# An antibody Fv against a Chloroflexota DUF370 protein

Target, a DUF370 domain-containing protein from Chloroflexota: MDQLWLGYDGLTVRYADVAVILHYHPSLDARIIRAYGRVPTNVRTIVVTGEGVYLPSSWSIDHLRQRLRYWRGARA

Starting binder, an antibody Fv: VH: QVQLKQSGPGLVQPGGSLSITCTVSGFSLTDYSVHWVRQSPGKGLEWLGVIWSNGKTNYNTPFTSRLSINKDNSKSQVFFKMNSLQSNDTAIYYCARPSEDGEGPLEYWGQGTLVTVSA VL: DIQMTQSPVILSVSPGERVSFSCRASQSIYTVLHWYQQRTNGSPRLLIKYASTLLSGIPSRFSGSGSGTDFTLSINSVESEDIADYYCQQGDSPLSTFGAGTKLELK

Predicted starting complex, target first:
């Protein structure tokens, strides 16, 4: 599985494209709107891609970190 | 006050089609997904599919060829259509909304629509 | 697709007994596991979300635990109103799945 589901509308990102994972903060709203079109009401985490796209996620940062660790281990 | 109200019961002949309308109030279909779940005596609860807030759908694999979910955001209506019904499709069909925008447990349920496929 | 296996099929107990319901996933779903109660002639009722979080209004005798692939719903002292079917559901995939259910009945 090369795609990470972010919890909204079938929104996925390739694991390989994930550069940074951030806690949600309202200062990021304009970037989220540019990438996704709206700020979901339950957004918890922002996934930043290598190309600088800010995607919202409903998952906690710990949840996403666990998925990334699993994916990296499966490739080893 | 979140409510999901379903159109009334259906009697369907084998090979026939089923249409159920789920009319929602207390929230906008542009903000929440709506899921469809059925309950049959032999299988219990069975997840059928979802229409997301942006209109994209996912269907349970056995139903991809005969299930269609659509919606009209301005009328607050979700339309469930299933073709080629057989006797084992006799069930109570529910629409349901998650607790939150996006993924989530199904907190709010319609009253259910009994669908009988006469053998 | 993710398969959810519930066991046993039927639990027969006396009032006041502690009971546990098992739910197993075919792959890790982390903690994205929800429990539902359905009484005869009723719509499903969400009891527990994300493995262990009890919804408001649900009696404290209900609890949930587990992560990864193995999950448990417990009732620490069964009451007659708890007679129902119980279902687990994974929400970790856009294609959600319910288990087949466990029926709780009184002896």
């Amino acid at each position: 599985m090369d795609q990470l589901w972010l919890g909204y509308d079938g929104l996925t990102v390739r694991y390989a494209d994930v550069a940074v994972i951030l806690h949600y903060h309202p200062s990021l709203d304009a970037r989220i709107i540019r990438a996704y079109g709206r700020v979901p009401t339950n957004v918890r985490t922002i996934v930043v891609t290598g190309e600088g796209v800010y995607l919202p996620s409903s998952w906690s940062i710990d949840h996403l970190r666990q998925r990334l660790r699993y994916w990296r281990g499966a490739r080893a | 006050q979140v409510q999901l109200k379903q159109s009334g019961p259906g009697l369907v002949q084998p090979g026939g089609s089923l249409s159920i309308t789920c009319t929602v109030s207390g929230f906008s279909l542009t903000d929440y997904s709506v899921h469809w779940v059925r309950q049959s005596p032999g299988k219990g609860l069975e997840w059928l599919g979802v229409i997301w807030s942006n209109g994209k759908t996912n269907y349970n694999t056995p139903f991809t060829s005969r299930l269609s979910i659509n919606k009209d955001n301005s009328k607050s209506q979700v339309f469930f259509k299933m073709n080629s019904l057989q006797s084992n499709d006799t069930a109570i069909y529910y629409c349901a909304r998650p607790s939150e925008d996006g993924e989530g447990p199904l907190e709010y349920w319609g009253q259910g629509t009994l669908v009988t496929v006469s053998a | 697709d993710i398969q959810m296996t519930q066991s046993p099929v039927i639990l027969s107990v006396s009032p006041g007994e502690r009971v546990s319901f098992s739910c197993r996933a075919s792959q890790s779903i982390y903690t994205v596991l929800h429990w539902y109660q359905q009484r005869t002639n009723g719509s499903p009722r969400l009891l527990i979300k994300y493995a262990s979080t009890l919804l408001s209004g649900i009696p404290s005798r209900f609890s949930g635990s587990g992560s990864g692939t193995d999950f448990t719903l417990s009732i620490n002292s069964v009451e007659s109103e708890d007679i129902a079917d119980y279902y687990c559901q994974q929400g970790d995939s856009p294609l959600s799945t319910f288990g087949a259910g466990t029926k709780l009945e009184l002896k």

The site spanned a strand bearing Trp5, loops bearing Gly7, Asp9, Arg38, Asn42 and Trp59, and a helix bearing His63, Gln66 and Arg67. The heavy chain mainly faced the loops, the light chain reached the helix, and both met Trp5 and Trp59.

All structures and binding effects described here were computed, not measured. Residues are numbered sequentially along each chain, and binder residues are marked heavy-chain or light-chain. Each trial was built on, and compared with, the best design so far, called the incumbent.

## CDR-H3 and its neighbors

In the first trial, the binder bearing heavy-chain G102R was predicted to hold the target less well than the incumbent, then the starting design. This CDR-H3 glycine had only grazed target Gly7 and Tyr8. Arginine lay against Ser58 but near Arg44, another positive charge. The pose shifted, costing both heavy-chain polar links to target Arg38 and one contact with Asn42. The position may have had little room for a side chain.

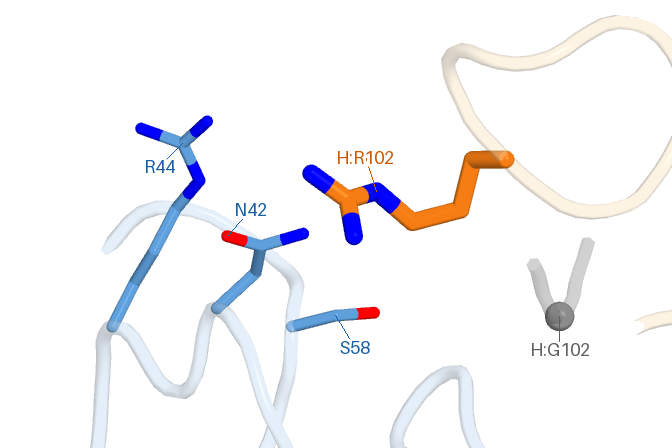
Heavy-chain G102R near target Asn42, Arg44 and Ser58, with the old binder laid onto the new pose, the old side chain gray, the new orange and target residues blue. These views use one predicted model apiece and draw its polar contacts as dashes; a bond that most other predictions lack is treated as absent in the text.

The variant combining heavy-chain G102E with light-chain Y30N, V32A and S93R was a far weaker predicted binder. Light-chain Tyr30 had covered the target helix and light-chain Val32 had rested on Trp59, while the other two positions had made only glancing contact. No reliable pose emerged, so the new contacts were unknown and no single swap could be blamed.

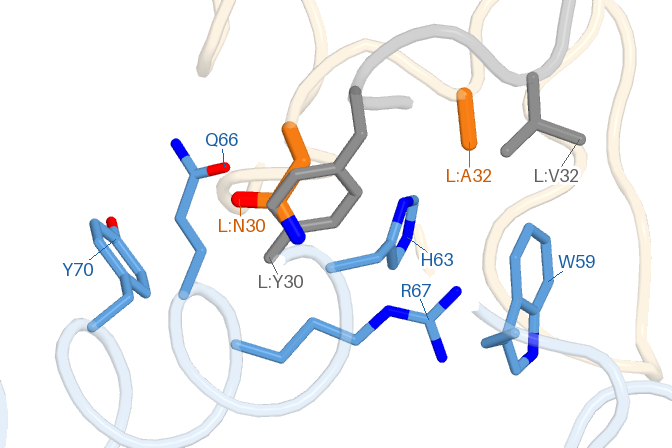
Light-chain Y30N and V32A with target Trp59, His63, Gln66, Arg67 and Tyr70.

For predicted binding, heavy-chain D101G was beneficial, and the variant became the incumbent. Aspartate had formed a salt bridge with target Arg38 and a backbone hydrogen bond to Asn42. Glycine merely brushed Tyr8, Thr41 and Asn42, while heavy-chain Asp31 gained contact with Thr41. These contacts did not readily explain the gain, though an exposed salt bridge can return little once the cost of shedding water is paid.

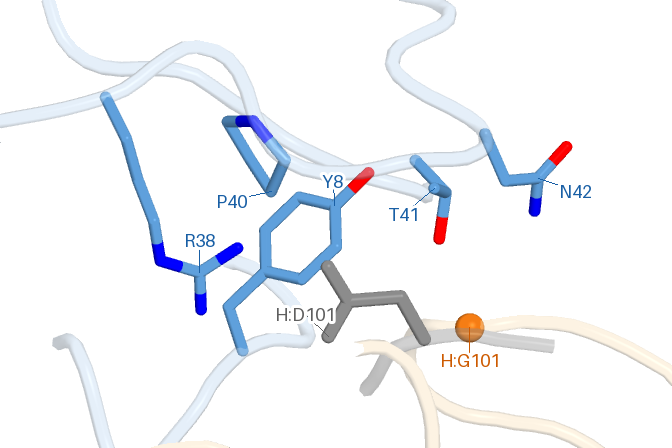
Heavy-chain D101G beside target Tyr8, Arg38, Pro40, Thr41 and Asn42.

## The heavy-chain face and the helix

Introduced into CDR-H2, heavy-chain W52H compromised the predicted affinity. Tryptophan had spanned target Trp5 and Asp9, whereas histidine reached only Asp9. Heavy-chain Gly101 gained a backbone hydrogen bond to Asn42, but heavy-chain Glu103 lost its packing against Gly7 and Trp59. The smaller ring probably could not replace the broad surface of the indole.

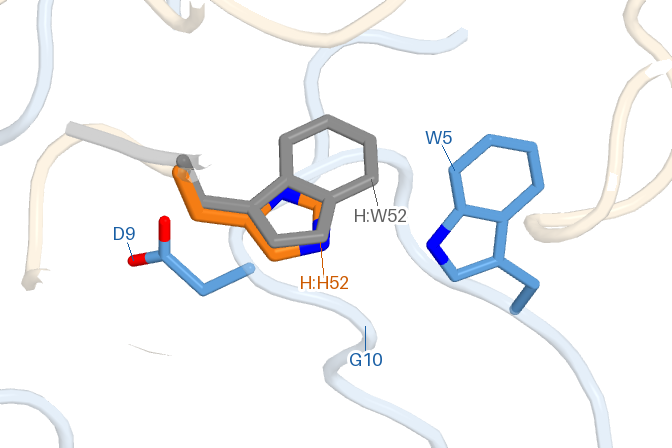
Heavy-chain W52H with target Trp5, Asp9 and Gly10.

The computed outcome of heavy-chain N54H was a loss. Asparagine in this CDR-H2 position had rested against target Asp9, and histidine kept that contact while adding a hydrogen bond to it. The contacts left the decline unexplained.

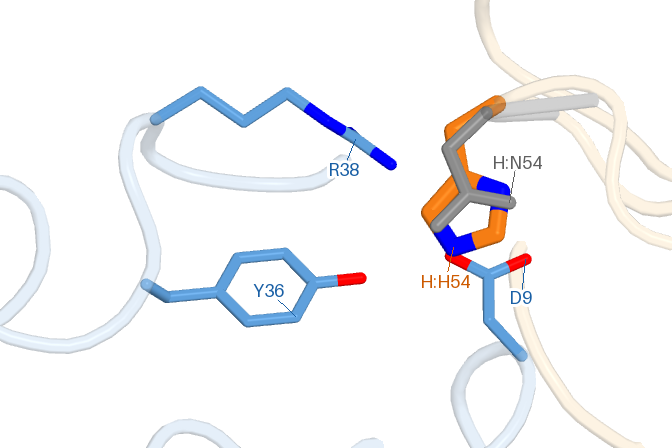
Heavy-chain N54H near target Asp9, Tyr36 and Arg38.

Heavy-chain E100Y made no appreciable difference to modelled binding, and the incumbent stayed. The CDR-H3 glutamate had leaned on target Asn42, which tyrosine scarcely reached. Neither the charge nor that contact appeared to contribute much.

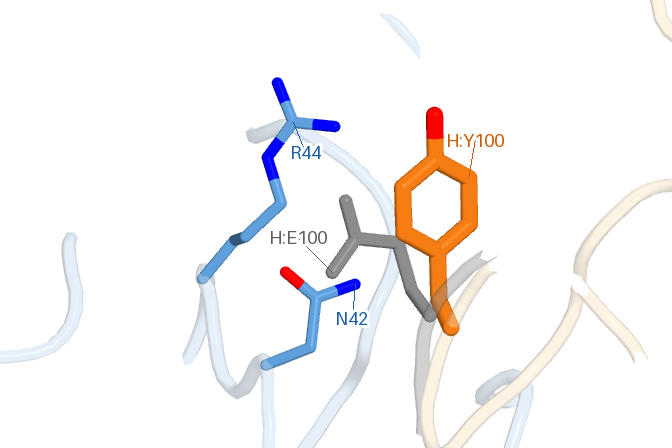
Heavy-chain E100Y near target Asn42 and Arg44.

The binder bearing light-chain Y30W was expected to hold the target about as well as the incumbent, which was retained. In CDR-L1, tyrosine had covered target His63, Gln66 and Arg67. Tryptophan kept the latter two and exchanged His63 for Tyr70, one helical turn beyond Arg67. Either ring seemed able to supply a flat face for these side chains to lie against.

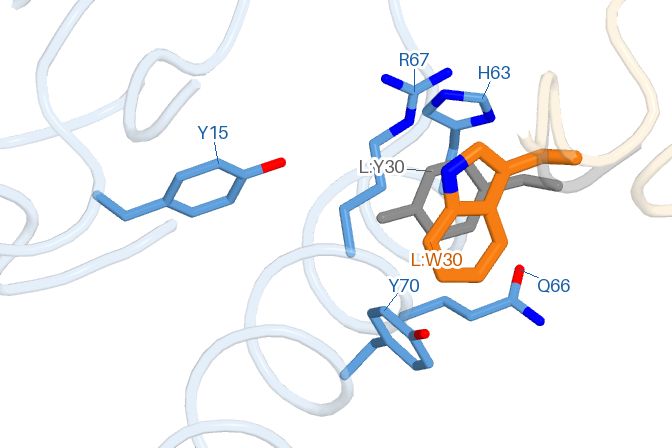
Light-chain Y30W with target Tyr15, His63, Gln66, Arg67 and Tyr70.

## The tip of CDR-H3

Set against the incumbent, the heavy-chain G102N variant was a much weaker predicted binder. Glycine had skimmed target Gly7, Tyr8, Thr41 and Ser58; asparagine pressed on Tyr8 and hydrogen-bonded to Asp9. New contacts formed elsewhere with Gly10, Ser58 and His63, but heavy-chain Asp31, Ser53 and Glu100 lost theirs with Thr41, Arg38 and Asn42, respectively. Since a neutral side chain also fared poorly, restricted space or a need for glycine's flexibility seemed a better explanation than charge alone.

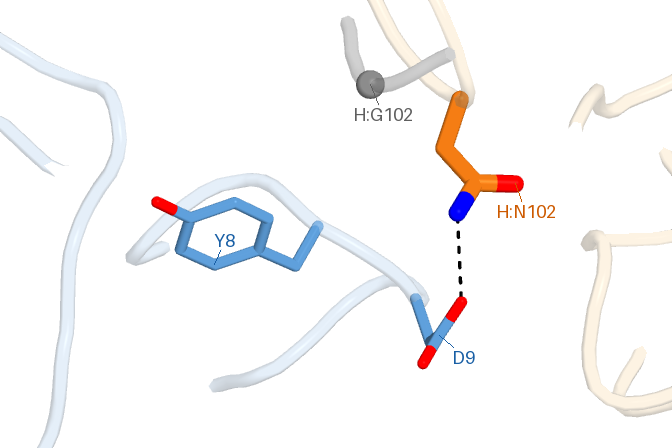
Heavy-chain G102N with target Tyr8 and Asp9, the old binder laid onto the new pose.

Heavy-chain E103R was very harmful to predicted binding. Glutamate had nestled against target Trp5, Gly7 and Trp59, with hydrogen bonds involving its backbone to Gly7 and Ser58. Arginine preserved the packing and the Gly7 bond and engaged Ser58 more extensively, but brought a positive charge close to target Arg44. Repulsion plausibly outweighed the additional contacts.

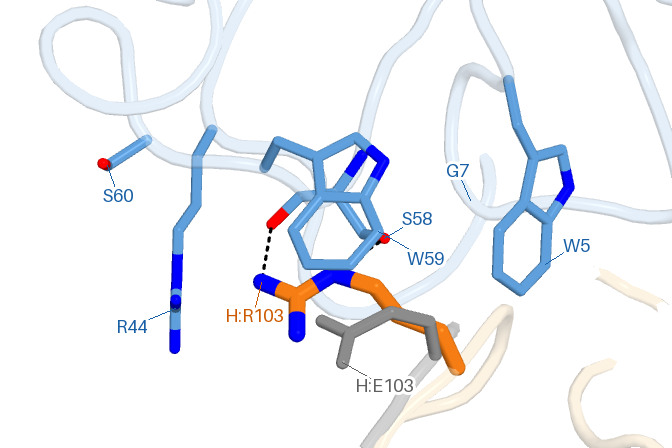
Heavy-chain E103R among target Trp5, Gly7, Arg44, Ser58, Trp59 and Ser60.

## The light-chain loops and their heavy-chain partners

Introduced into CDR-L3, light-chain D92S improved the predicted affinity and joined heavy-chain D101G in the incumbent. Aspartate's salt bridge with target Arg67 gave way to a hydrogen bond from the serine backbone, and light-chain Ser28 came to rest on Tyr70. A small neutral residue may have been cheaper to desolvate and allowed CDR-L1 to settle along the helix.

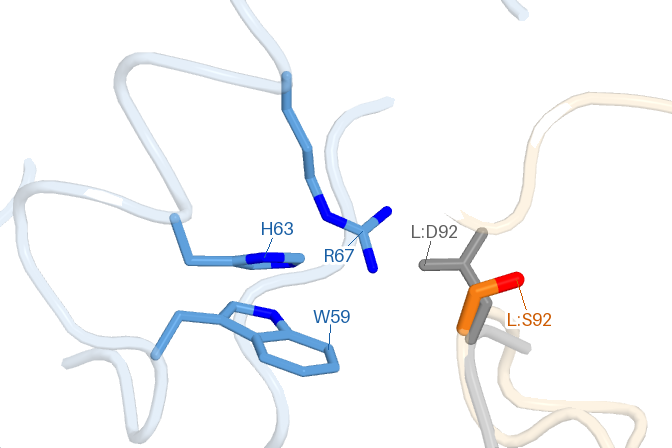
Light-chain D92S beside target Trp59, His63 and Arg67.

The computed outcome of heavy-chain G101P together with light-chain S28V, Y30F and P94E was an improvement, and all four swaps were carried forward. Where glycine had made only light contact, proline lay against target Asn42 and formed a backbone hydrogen bond to it. The light-chain replacements kept their predecessors' partners: valine on Tyr70, phenylalanine on His63, Gln66, Arg67 and Tyr70, and glutamate on Trp5. Heavy-chain Asp31 and Glu100 lost contact with Thr41 and Asn42. A stiffer CDR-H3 or a less polar covering for the helix could have helped, but the trial isolated neither.

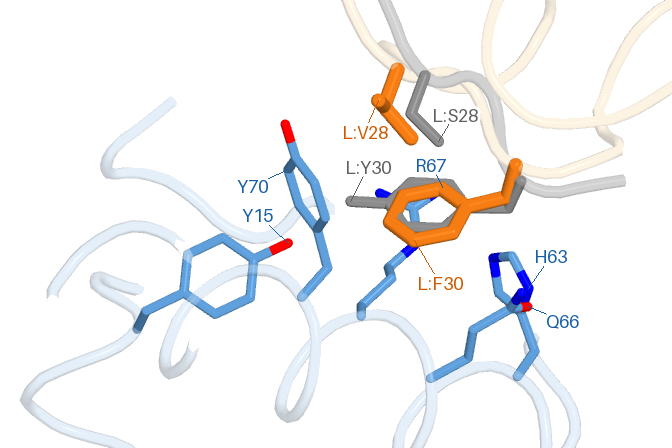
Light-chain Y30F and S28V with target Tyr15, His63, Gln66, Arg67 and Tyr70.

Heavy-chain G102N with light-chain G91Y, S92G and E94Q made the modelled binding far worse. Asparagine replaced glycine's faint contacts with packing on target Tyr8 and hydrogen bonds to Thr41 and Ser58. In CDR-L3, tyrosine met Trp5 more fully than glycine had, position 92 kept its backbone bond to Arg67, and glutamine stayed on Trp5 while adding a bond to the Gly10 backbone. However, heavy-chain Glu103 came away from Trp5 and Gly7. G102N was a suspect from its earlier showing, though the other swaps could not be cleared.

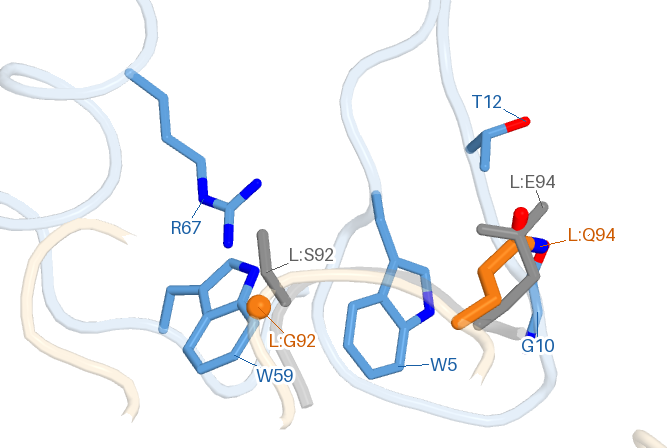
Light-chain E94Q and S92G with target Trp5, Gly10, Thr12, Trp59 and Arg67.

The binder bearing heavy-chain S53D and light-chain F30L, V32A and S93E was predicted to hold the target far less well than the incumbent. Heavy-chain Ser53 had hydrogen-bonded to both target Asp9 and Arg38, as a hydroxyl can; aspartate paired with Arg38 but crowded the like charge of Asp9. Leucine lost phenylalanine's reach to Tyr70, alanine still met Trp59, and glutamate remained peripheral near Trp5. Light-chain Ser92 also lost its bond to Arg67. Repulsion and thinner helix coverage were both plausible causes.

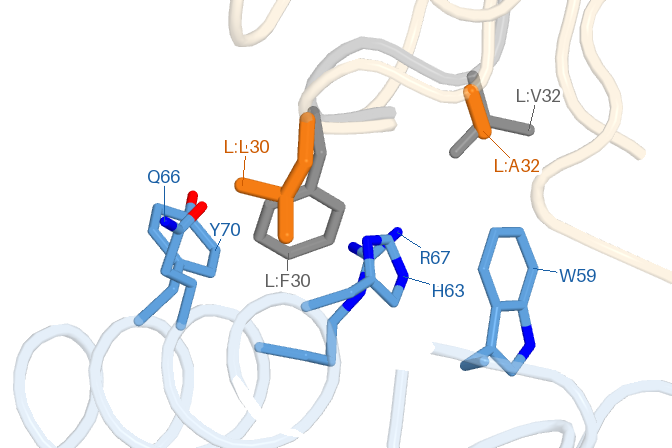
Light-chain F30L and V32A with target Trp59, His63, Gln66, Arg67 and Tyr70.

The light-chain F30S variant was a much weaker predicted binder. A ring lying across target His63, Gln66, Arg67 and Tyr70 was reduced to a hydroxyl bonded to Gln66, and heavy-chain Pro101 lost its bond to Asn42. One polar link apparently could not substitute for broad coverage of the helix.

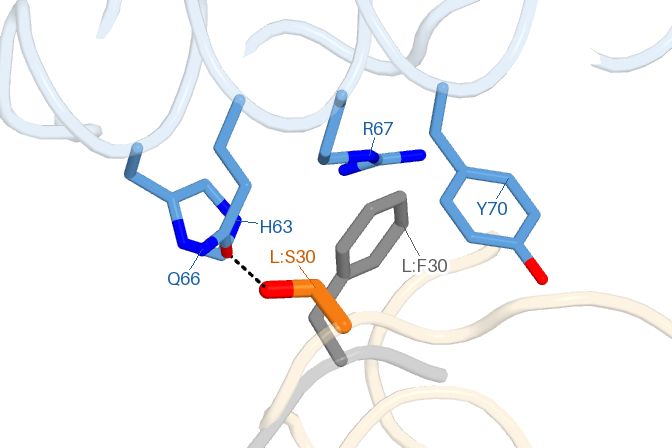
Light-chain F30S facing target His63, Gln66, Arg67 and Tyr70.

For predicted binding, heavy-chain G102Q and E103D with light-chain F30Y and S93A were very harmful. Glutamine pressed on target Tyr8, which glycine had only grazed. Aspartate, one carbon shorter than glutamate, still met Gly7 and bonded to Ser58, but lost both tryptophans and the backbone bond to Gly7. Heavy-chain Pro101 also lost its bond to Asn42. Tyrosine preserved the helix contacts and alanine, like serine, scarcely met Trp5, so suspicion fell on the heavy-chain pair without singling out either.

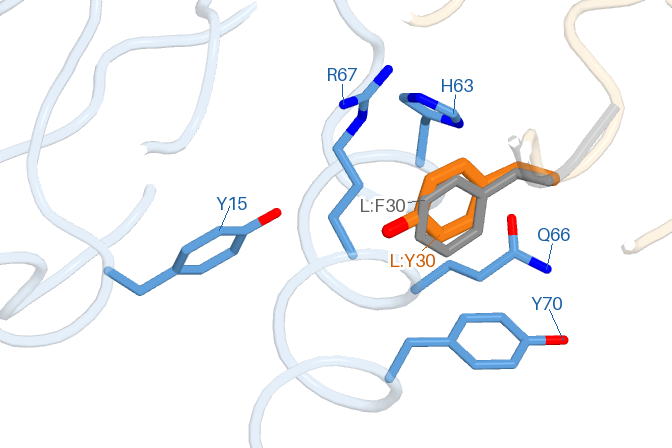
Light-chain F30Y with target Tyr15, His63, Gln66, Arg67 and Tyr70.

## Around target Trp5 and Asp9

Introduced alone, heavy-chain W52N severely compromised the predicted affinity. Tryptophan had covered target Trp5, Asp9 and Gly10, but asparagine retained only Asp9. Heavy-chain Ser53 lost its bond to Asp9, while light-chain Glu94 gained one to the Gly10 backbone and came near the negative charge of Asp9. As with histidine, the smaller side chain likely left too much of this patch uncovered.

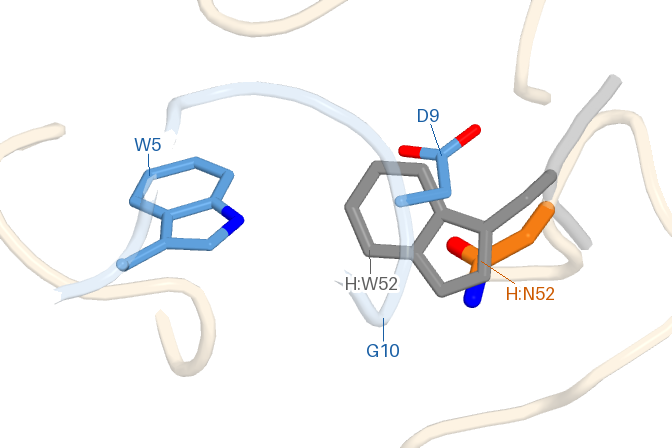
Heavy-chain W52N with target Trp5, Asp9 and Gly10.

The computed outcome of heavy-chain G102N, tried alone on this later incumbent, was a large loss. Asparagine again pressed on target Tyr8 where glycine had hardly made contact. Heavy-chain Pro101 gained Thr41, but heavy-chain Trp52 left Gly10, and heavy-chain Glu103 lost both Trp5 and its backbone bond to Gly7. Once more, a side chain here appeared to dislodge its neighbors.

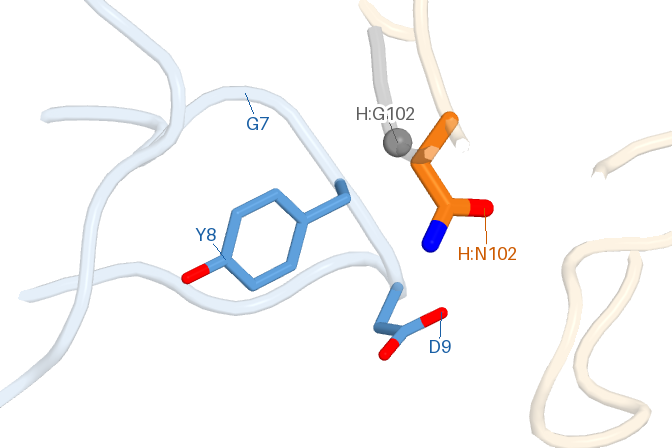
Heavy-chain G102N beside target Gly7, Tyr8 and Asp9.

## The interface as a whole

The best design carried heavy-chain D101P, reached by way of glycine, and light-chain S28V, Y30F, D92S and P94E. It had a confidently modelled interface and was predicted to bind far better than the starting Fv.

Final binder: VH: QVQLKQSGPGLVQPGGSLSITCTVSGFSLTDYSVHWVRQSPGKGLEWLGVIWSNGKTNYNTPFTSRLSINKDNSKSQVFFKMNSLQSNDTAIYYCARPSEPGEGPLEYWGQGTLVTVSA VL: DIQMTQSPVILSVSPGERVSFSCRASQVIFTVLHWYQQRTNGSPRLLIKYASTLLSGIPSRFSGSGSGTDFTLSINSVESEDIADYYCQQGSSELSTFGAGTKLELK

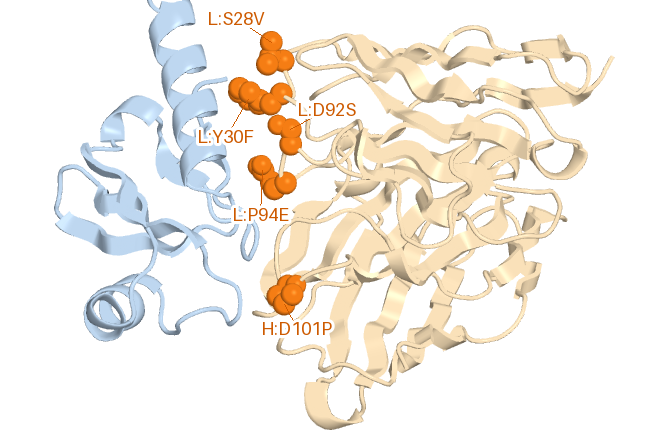
The whole final complex, with the target pale blue, the binder pale orange and side chains that differ from the start as orange spheres.

The predictions favored large aromatic residues at two places: heavy-chain Trp52 over target Trp5, Asp9 and Gly10, and a ring at light-chain 30 along the helix from His63 to Tyr70. In CDR-H3 they favored glycine at 102 and glutamate at 103, long enough to reach both target tryptophans while its backbone paired with Gly7. Heavy-chain Ser53 and Asn54 served the polar patch at Asp9 and Arg38, and light-chain Val32 rested on Trp59, although only Asn54 among these was tested alone.

Neutral residues were favored over the salt-bridging aspartates at heavy-chain 101 and light-chain 92, while heavy-chain Pro101 and light-chain Val28 and Glu94 were supported only as part of a group. The predictions counseled against shrinking either aromatic residue, adding a side chain at heavy-chain 102, placing positive charge near target Arg44 and, less certainly, placing an acid at heavy-chain 53 beside Asp9. Extra hydrogen bonds did not make up for lost packing in these models.